# Side-chain requirements of a minibinder for a bacterial variable large protein

The target was a bacterial variable large protein, or possibly one domain of it. Its binding site combined a helical surface with two loop regions, offering exposed backbone, small nonpolar patches and acidic side chains.

Target sequence: MMANIVADLENIFSSVVTGAGDVVSSITNSTKGVVVKTTKAGGEVATTAIDTVGKVVSEGVNAASRAGVSSAQAVTGLVAGAIEGAKEVGEDVGTTTIEVSRGAIKGVSQVGGDVGEAAVSAVEGAIKAAGDIGADSGELAKGAVLGVLKAADEIGSEAGGIVKKALLGAVSLPHDIIDALLNGQDNK

Starting 65-residue minibinder: NKNKRNIARFELVQDVKKAIDDDGKLSKEQVDAFKKAYDELAEKYGFSEDRKKEFDAFLEKYKEN

Folding the sequences together gives this model.
């Protein structure tokens, strides 16, 4: 039924390249549509939808790379849109935020992109989604940090340091939340 | 409140990034306008001097001559 997730993702970035307007907002809205469509076509089952949404984001980063779209813009839009779509279909936004942020870092790593920049963009995407859906931006940012750190651990020990340094230095992120999470975390 | 603070900061930085993407640099007028916008947020939400310094450094990195 939804064997066409990759085709839908390619259509997102094809439309972005040919369209005018805010790239991040366009990616957000289109990604939300893909998540809602995919979840409704599969019937339901929140557990299956969460796994799928993480893959949507990682495959979306690959599609963005093929289309020549900035990984930073793609990650922010994909993460925000996936969270918003999950909210619309009744999925747990906290769990979704962790998984889509993890998927974003995996996708960027696969295309050889900057995982530190992608981690910042994933947390930015969570904050955007929180604003769009009226959720707690601090809680979603926390989930995004957890997700990007999980992906960095899976990639290798140096990726964790790159991600942590990028998050601590990002001017867009809530310093209190980032410091609390990273200054108290373990080595994993 | 903290939620509005987090979203407003994100939105301002997104505006800066978009301006950088458009031209590869920021004009002196743009830098002054973004500094003023940040100062207004800092007054409203109580941002620290360290965060202000980080934001100003970010703008100066892309400022035209």
């Amino acid at each position: 039924m939804m064997a066409n997730i990759v085709a839908d993702l390619e259509n997102i970035f094809s439309s972005v390249v040919t369209g005018a307007g805010d790239v991040v907002s366009s990616i957000t809205n289109s990604t939300k549509g893909v998540v809602v469509k995919t979840t409704k076509a599969g019937g339901e089952v929140a557990t299956t939808a969460i796994d799928t949404v993480g893959k949507v984001v990682s495959e979306g980063v690959n599609a963005a790379s093929r289309a020549g779209v900035s990984s930073a813009q793609a990650v922010t839009g994909l993460v925000a849109g996936a969270i918003e779509g999950a909210k619309e279909v009744g999925e747990d936004v906290g769990t979704t935020t962790i998984e889509v942020s993890r998927g974003a870092i995996k996708g960027v790593s696969q295309v050889g992109g900057d995982v530190g920049e992608a981690a910042v963009s994933a947390v930015e995407g969570a904050i955007k989604a929180a604003g769009d859906i009226g959720a707690d931006s601090g809680e979603l940012a926390k989930g995004a940090v957890l997700g990007v750190l999980k992906a960095a651990d899976e990639i290798g020990s140096e990726a964790g340091g790159i991600v942590k340094k990028a998050l601590l230095g990002a001017v867009s992120l809530p310093h209190d939340i980032i410091d609390a999470l990273l200054n108290g975390q373990d080595n994993k | 409140n903290k939620n509005k603070r987090n979203i407003a900061r994100f939105e301002l930085v997104q505006d800066v990034k978009k301006a950088i993407d458009d031209d590869g640099k920021l004009s002196k007028e743009q830098v002054d306008a973004f500094k003023k916008a940040y100062d207004e947020l800092a007054e409203k939400y109580g941002f620290s001097e360290d965060r202000k310094k980080e934001f100003d450094a970010f703008l100066e990195k892309y400022k035209e001559n």

All structures and changes in binding were computed, and none was checked by experiment. In the starting model, binder helix 1 lay across target E124 to G131 and reached the loops around target A135 and S172, while helix 3 met target A170 to H175. Each round introduced mutations into the reference, meaning the best design up to that point, and was judged against it. Residues belong to the binder unless identified as the target's.

## Contacts around target S137 and H175

Round 1 combined N6D, R51E and E54L, which together were predicted to strengthen binding. In helix 1, D6 kept the asparagine's contacts with target S137 and P174 and added packing against that serine. In helix 3, E51 hydrogen-bonded to the backbone of target H175, replacing the arginine's bonds to target A170, L173 and H175. Whereas E54 had only grazed target V171, L54 rested against target G169 and H175, plausibly a better match for a nonpolar side chain. Although Q14 lost its hydrogen bond to target E124, this design became the reference.

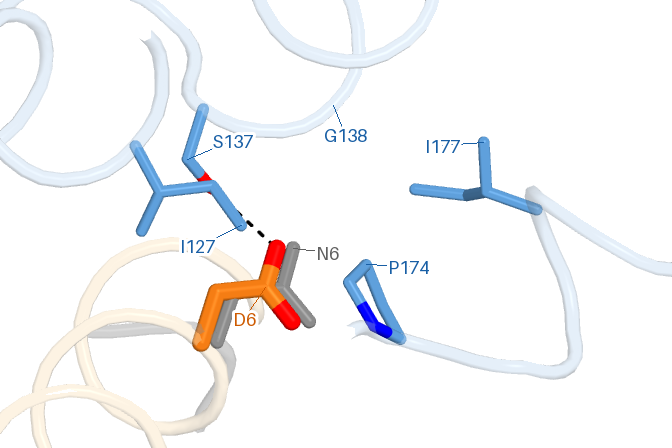
N6D near target S137 and P174, with the old side chain in gray, the new one in orange and target residues in blue. These views use one predicted model apiece and draw its polar contacts as dashes; only those that persist from model to model count as bonds in the text.

In round 2, K2R and D50Y were predicted to stabilize the complex. Neither original residue had engaged the target much. R2, at the start of helix 1, formed a salt bridge with target D176 and lay against target G138 and I177. Y50, in helix 3, hydrogen-bonded to the backbone of target L168 and packed against target H175, while L54 and F55 gained contact with target V171. Both larger side chains appeared to reach previously unused surface, and both were carried forward.

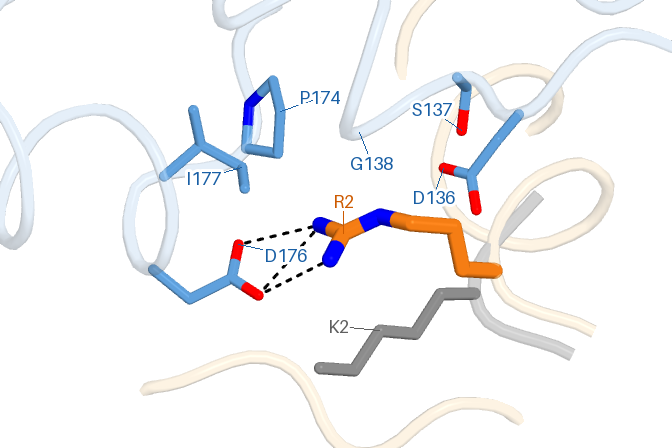
K2R with target G138, D176 and I177.

## Helix 1 along the target face

Round 3 introduced R9M and K17R, and predicted binding was much weaker. R9 had lain against target S172 and P174 and hydrogen-bonded to the backbone of target L173, whereas methionine made only glancing contact with this loop. R17 preserved the lysine's salt bridge to target E124, making position 9 the likelier source of the loss. The salt bridge from R5 to target D176 also disappeared, and the reference was retained.

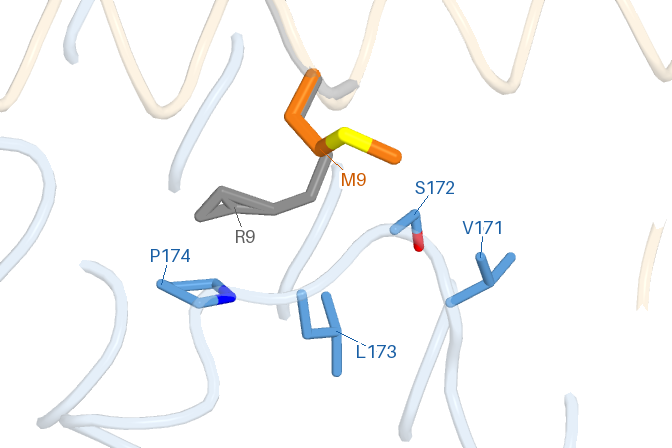
R9M beside the target loop from V171 to P174.

The round 4 pair, N3E and F58Y, was computed to be highly unfavorable. In the reference, N3 hydrogen-bonded to target A135 and S137, and F58 in helix 3 contacted target V171. The variant could not be placed reliably on the target. Glutamate cannot donate hydrogen bonds as an amide does, which may have mattered, but its effect was not separable from that of the tyrosine.

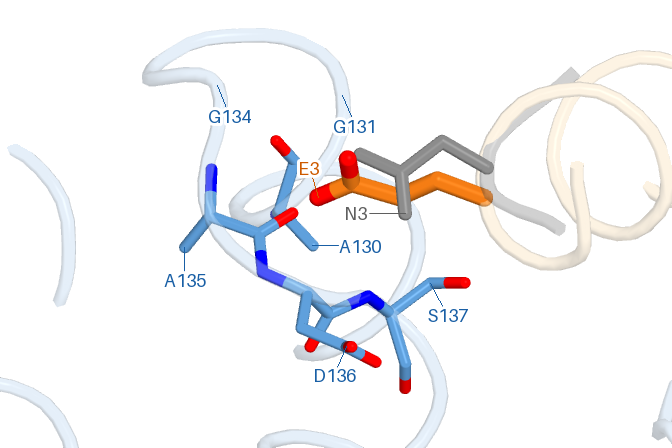
N3E superimposed on the earlier design's pose, near target A135, D136 and S137.

D6L and K18A, tested in round 5, were predicted to weaken binding greatly. No dependable binding geometry emerged. Leucine could not have supplied the hydrogen bond from D6 to target S137, whereas K18, farther along helix 1, had scarcely reached target D22 in this reference. The loss of a small polar group at position 6 was therefore a plausible cause. Neither mutation was kept.

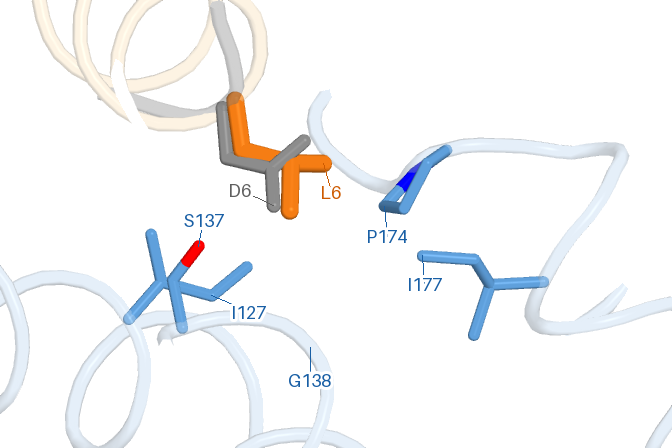
D6L with target I127, S137 and P174.

Round 6 paired L12A with K17R, and predicted binding was stronger. Position 12 had no persistent target contact with either side chain, and R17 maintained the salt bridge to target E124. Elsewhere, R9 lost its hydrogen bond to the backbone of target L173, so the contacts did not explain the gain. Both mutations entered the reference, and the tolerance of R17 here supported R9M as the main liability in round 3.

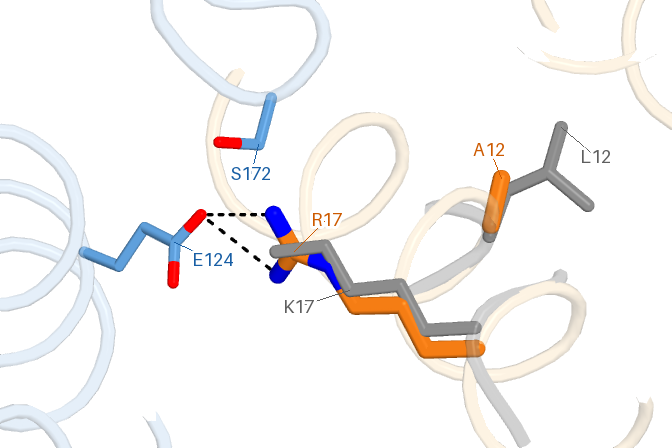
K17R and L12A, shown with target E124 and S172.

In round 7, N3W, F10S and K18Y were predicted to destabilize the complex substantially. Tryptophan leaned on target G131 but gave up the hydrogen bonds from N3 to target A135 and S137. F10 had packed against target E124, while the much smaller serine merely brushed target S172. K18, which in the new reference formed a salt bridge with target D22, gave way to a tyrosine that offered a hydrogen bond instead. Any of these changes could have contributed.

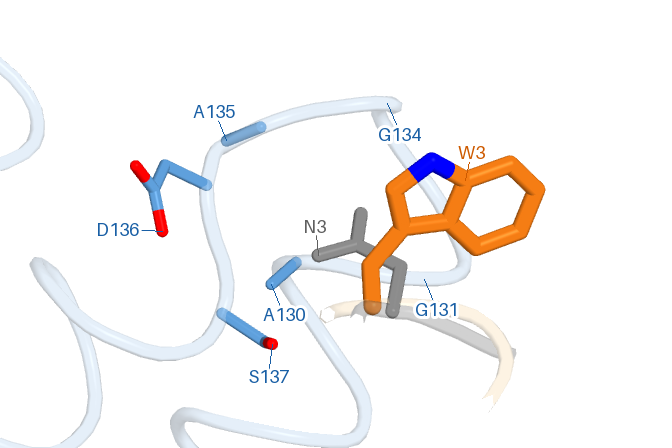
N3W with target G131, A135 and S137.

## Helix 3 and the charged residues of helix 1

Round 8 combined R9F, Y50D and L54E, a set computed to be strongly unfavorable. Its orientation on the target was uncertain. The mutations replaced the arginine lying along target S172 to P174, the tyrosine bonded to target L168 and the leucine covering target G169, V171 and H175. Both binder helices thus probably lost part of their hold on the same target segment.

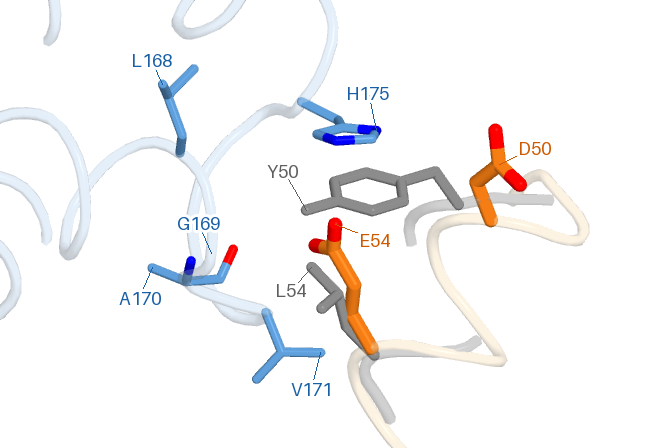
L54E and Y50D with target L168, G169, V171 and H175.

With K18S and E51I in round 9, predicted binding was far weaker. Serine made no lasting contact where K18 had paired with target D22. Isoleucine still touched target H175 but could not reproduce the hydrogen bond from E51 to its backbone, and R9 lost its packing against target P174. E51 had sat close to the like charge of target D176, yet any relief from that repulsion was apparently outweighed by the lost interactions.

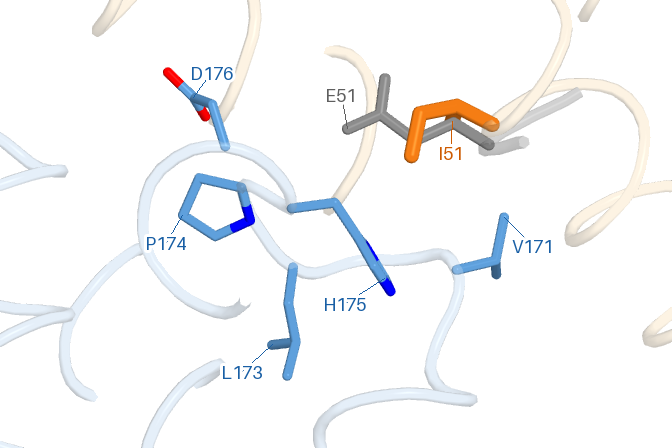
E51I beside target P174, H175 and D176.

R17F and L54R were introduced in round 10 and were predicted to weaken binding sharply. No trustworthy model of the complex was obtained. Phenylalanine removed the positive partner of target E124, and arginine put a long, charged side chain where leucine had covered target G169 and V171. Either mismatch in polarity might have accounted for the result.

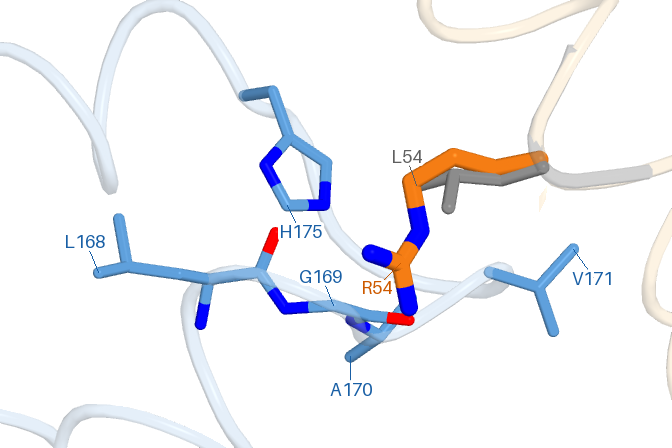
L54R overlaid on the earlier design's pose, with target G169, V171 and H175.

## The edge and center of the helix 1 interface

In round 11, K18R and D21A were predicted to leave binding essentially unchanged. R18 formed the same salt bridge with target D22 as lysine had, and binder position 21 made no sustained target contact before or after. This suggested that either basic residue could serve at position 18. With no clear gain, the reference stayed as it was.

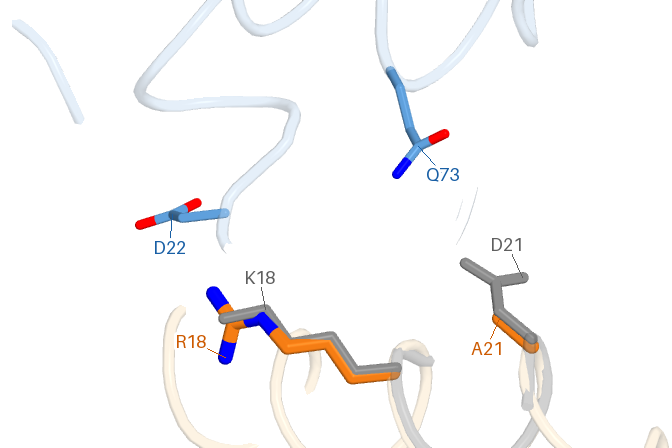
Binder mutations K18R and D21A, with target D22 and Q73.

Round 12 tested N3Y, F10V and L54V, which were predicted to destabilize the complex severely. The variant had no well-defined placement, so only the former contacts could be interpreted. Tyrosine replaced the compact amide bonded to target A135 and S137, and the valines shortened side chains that had rested on target E124 and around target V171. Like the other replacements of N3, this one came with additional mutations, leaving its own cost uncertain.

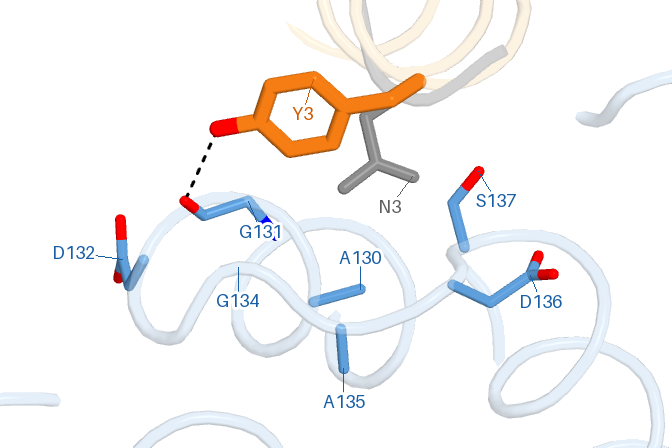
N3Y near target G131, A135 and S137.

For R9D and R17N in round 13, predicted binding was much weaker, and no reliable bound arrangement was found. Aspartate lacked the long chain that R9 laid along target S172 to P174, and neutral asparagine could not form a salt bridge with target E124. The pair also made the binder more negative, which probably suited this acidic site poorly.

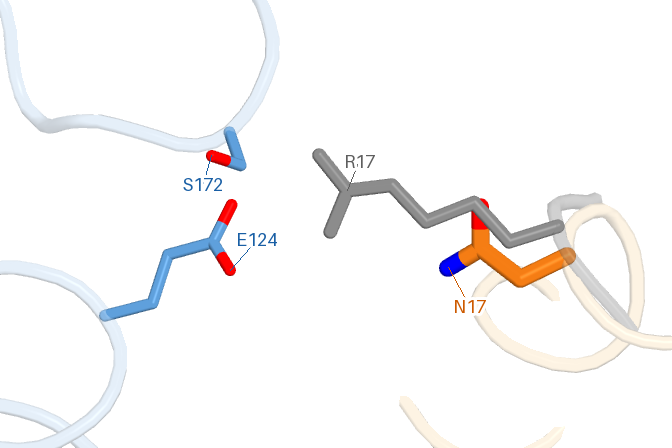
R17N placed on the earlier design's pose, with target E124 and S172.

## The target loops and their flanking residues

Round 14 brought together R2G and R9V and was computed to be very unfavorable. The binder's position could not be established. Glycine eliminated the side chain that had reached target G138, D176 and I177, while valine offered much less reach toward target S172 to P174. Both residues also favor helices less than arginine does, a possible further cost.

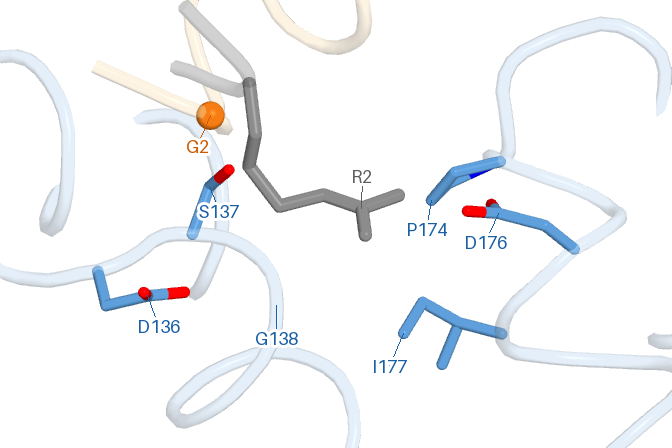
R2G mapped onto the earlier design's pose, near target G138, D176 and I177.

D6N and R9M, in round 15, were predicted to weaken binding greatly. The modelled geometry was too uncertain to assign new contacts. Asparagine at position 6 had hydrogen-bonded to target S137 in the starting design, whereas methionine at position 9 had engaged the target poorly in round 3. This pointed toward R9M, without excluding a contribution from the lost charge of D6.

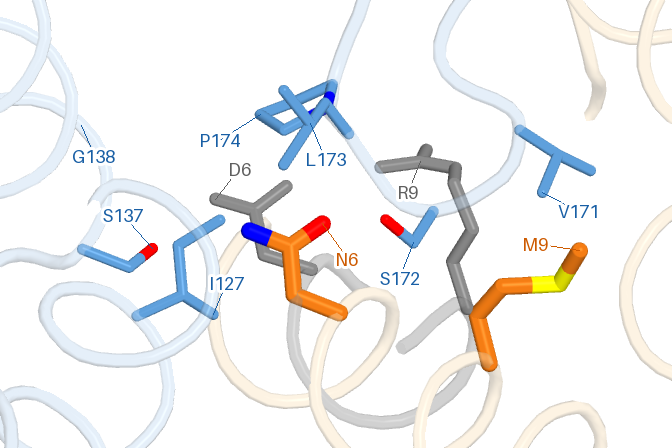
D6N and R9M superimposed on the earlier design's pose, with target S137, S172 and P174.

Round 16 restored two starting residues through R2K and A12L, and predicted binding was far weaker. Despite its positive charge, lysine only skimmed target S137, losing the salt bridge to target D176 and the packing against target G138 and I177. Position 12 still made no steady target contact, and R9 no longer packed against target P174. The reach and shape of arginine seemed important at position 2, although an indirect effect of L12 remained possible.

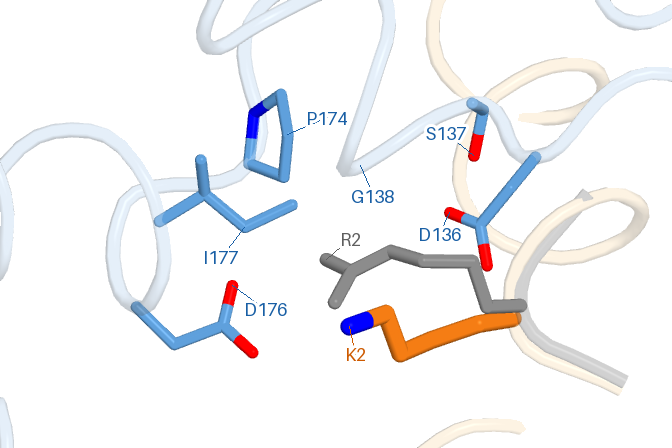
R2K with target S137, G138, D176 and I177.

In round 17, Y50D and L54E were predicted to destabilize the complex markedly. D50 lost the tyrosine's contacts with target L168 and H175. E54 touched and hydrogen-bonded to target H175 but no longer covered target G169 and V171, and E51 lost its bond to the target backbone. These mutations were therefore costly even without the R9F of round 8. A bound geometry was still obtained here, suggesting that R9F had caused additional disruption.

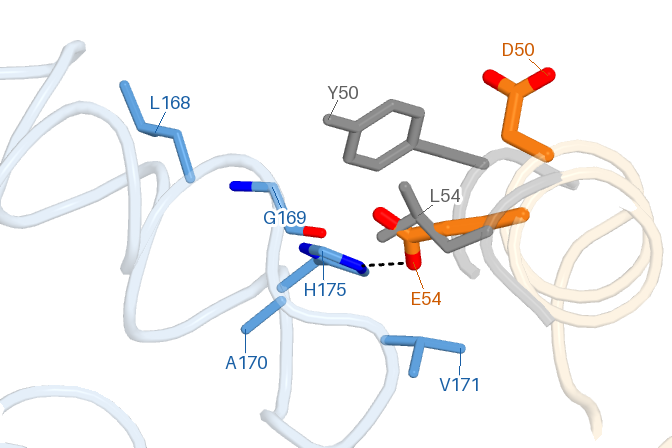
L54E and Y50D beside target L168 to V171 and H175.

## The resulting interface

The best design overall was that of round 6, which carried K2R, N6D, L12A, K17R, D50Y, R51E and E54L. Its predicted binding was far stronger than that of the starting design, and its interface was modelled with confidence.

Final sequence: NRNKRDIARFEAVQDVRKAIDDDGKLSKEQVDAFKKAYDELAEKYGFSEYEKKLFDAFLEKYKEN

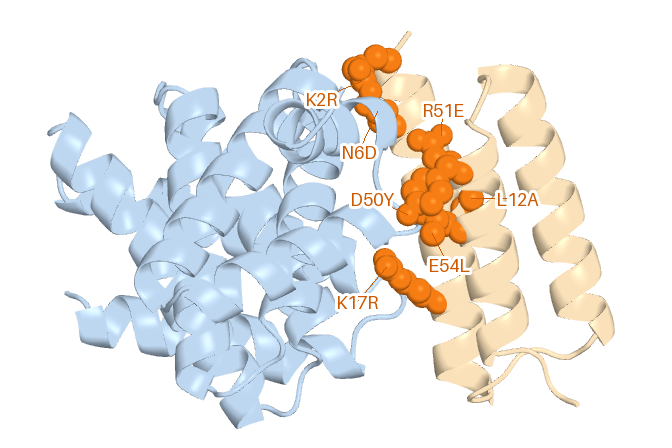
The whole final complex, with the target in pale blue, the binder in pale orange and side chains that differ from the start as orange spheres.

Because mutations were made in groups, preferences at single positions remained inferences. In helix 1, the predictions favored arginine at position 2 beside target D176, compact polar residues N3 and D6 around target S137, and arginine at position 9 along target S172 to P174. I7, F10 and V13 supplied nonpolar packing. Basic residues at positions 17 and 18 paired with target E124 and D22, respectively, and either lysine or arginine formed each bridge.

In helix 3, the predictions favored tyrosine at position 50 and glutamate at position 51, each combining a hydrogen bond to the target backbone with packing against target H175. Nonpolar L54, F55 and F58 surrounded target V171. The predictions disfavored designs that replaced R2 or R9, put bulky or acidic residues at position 3, made position 6 or 51 nonpolar, shrank F10 or Y50, removed the positive charge at position 17 or 18, or placed a charged or shorter side chain at position 54.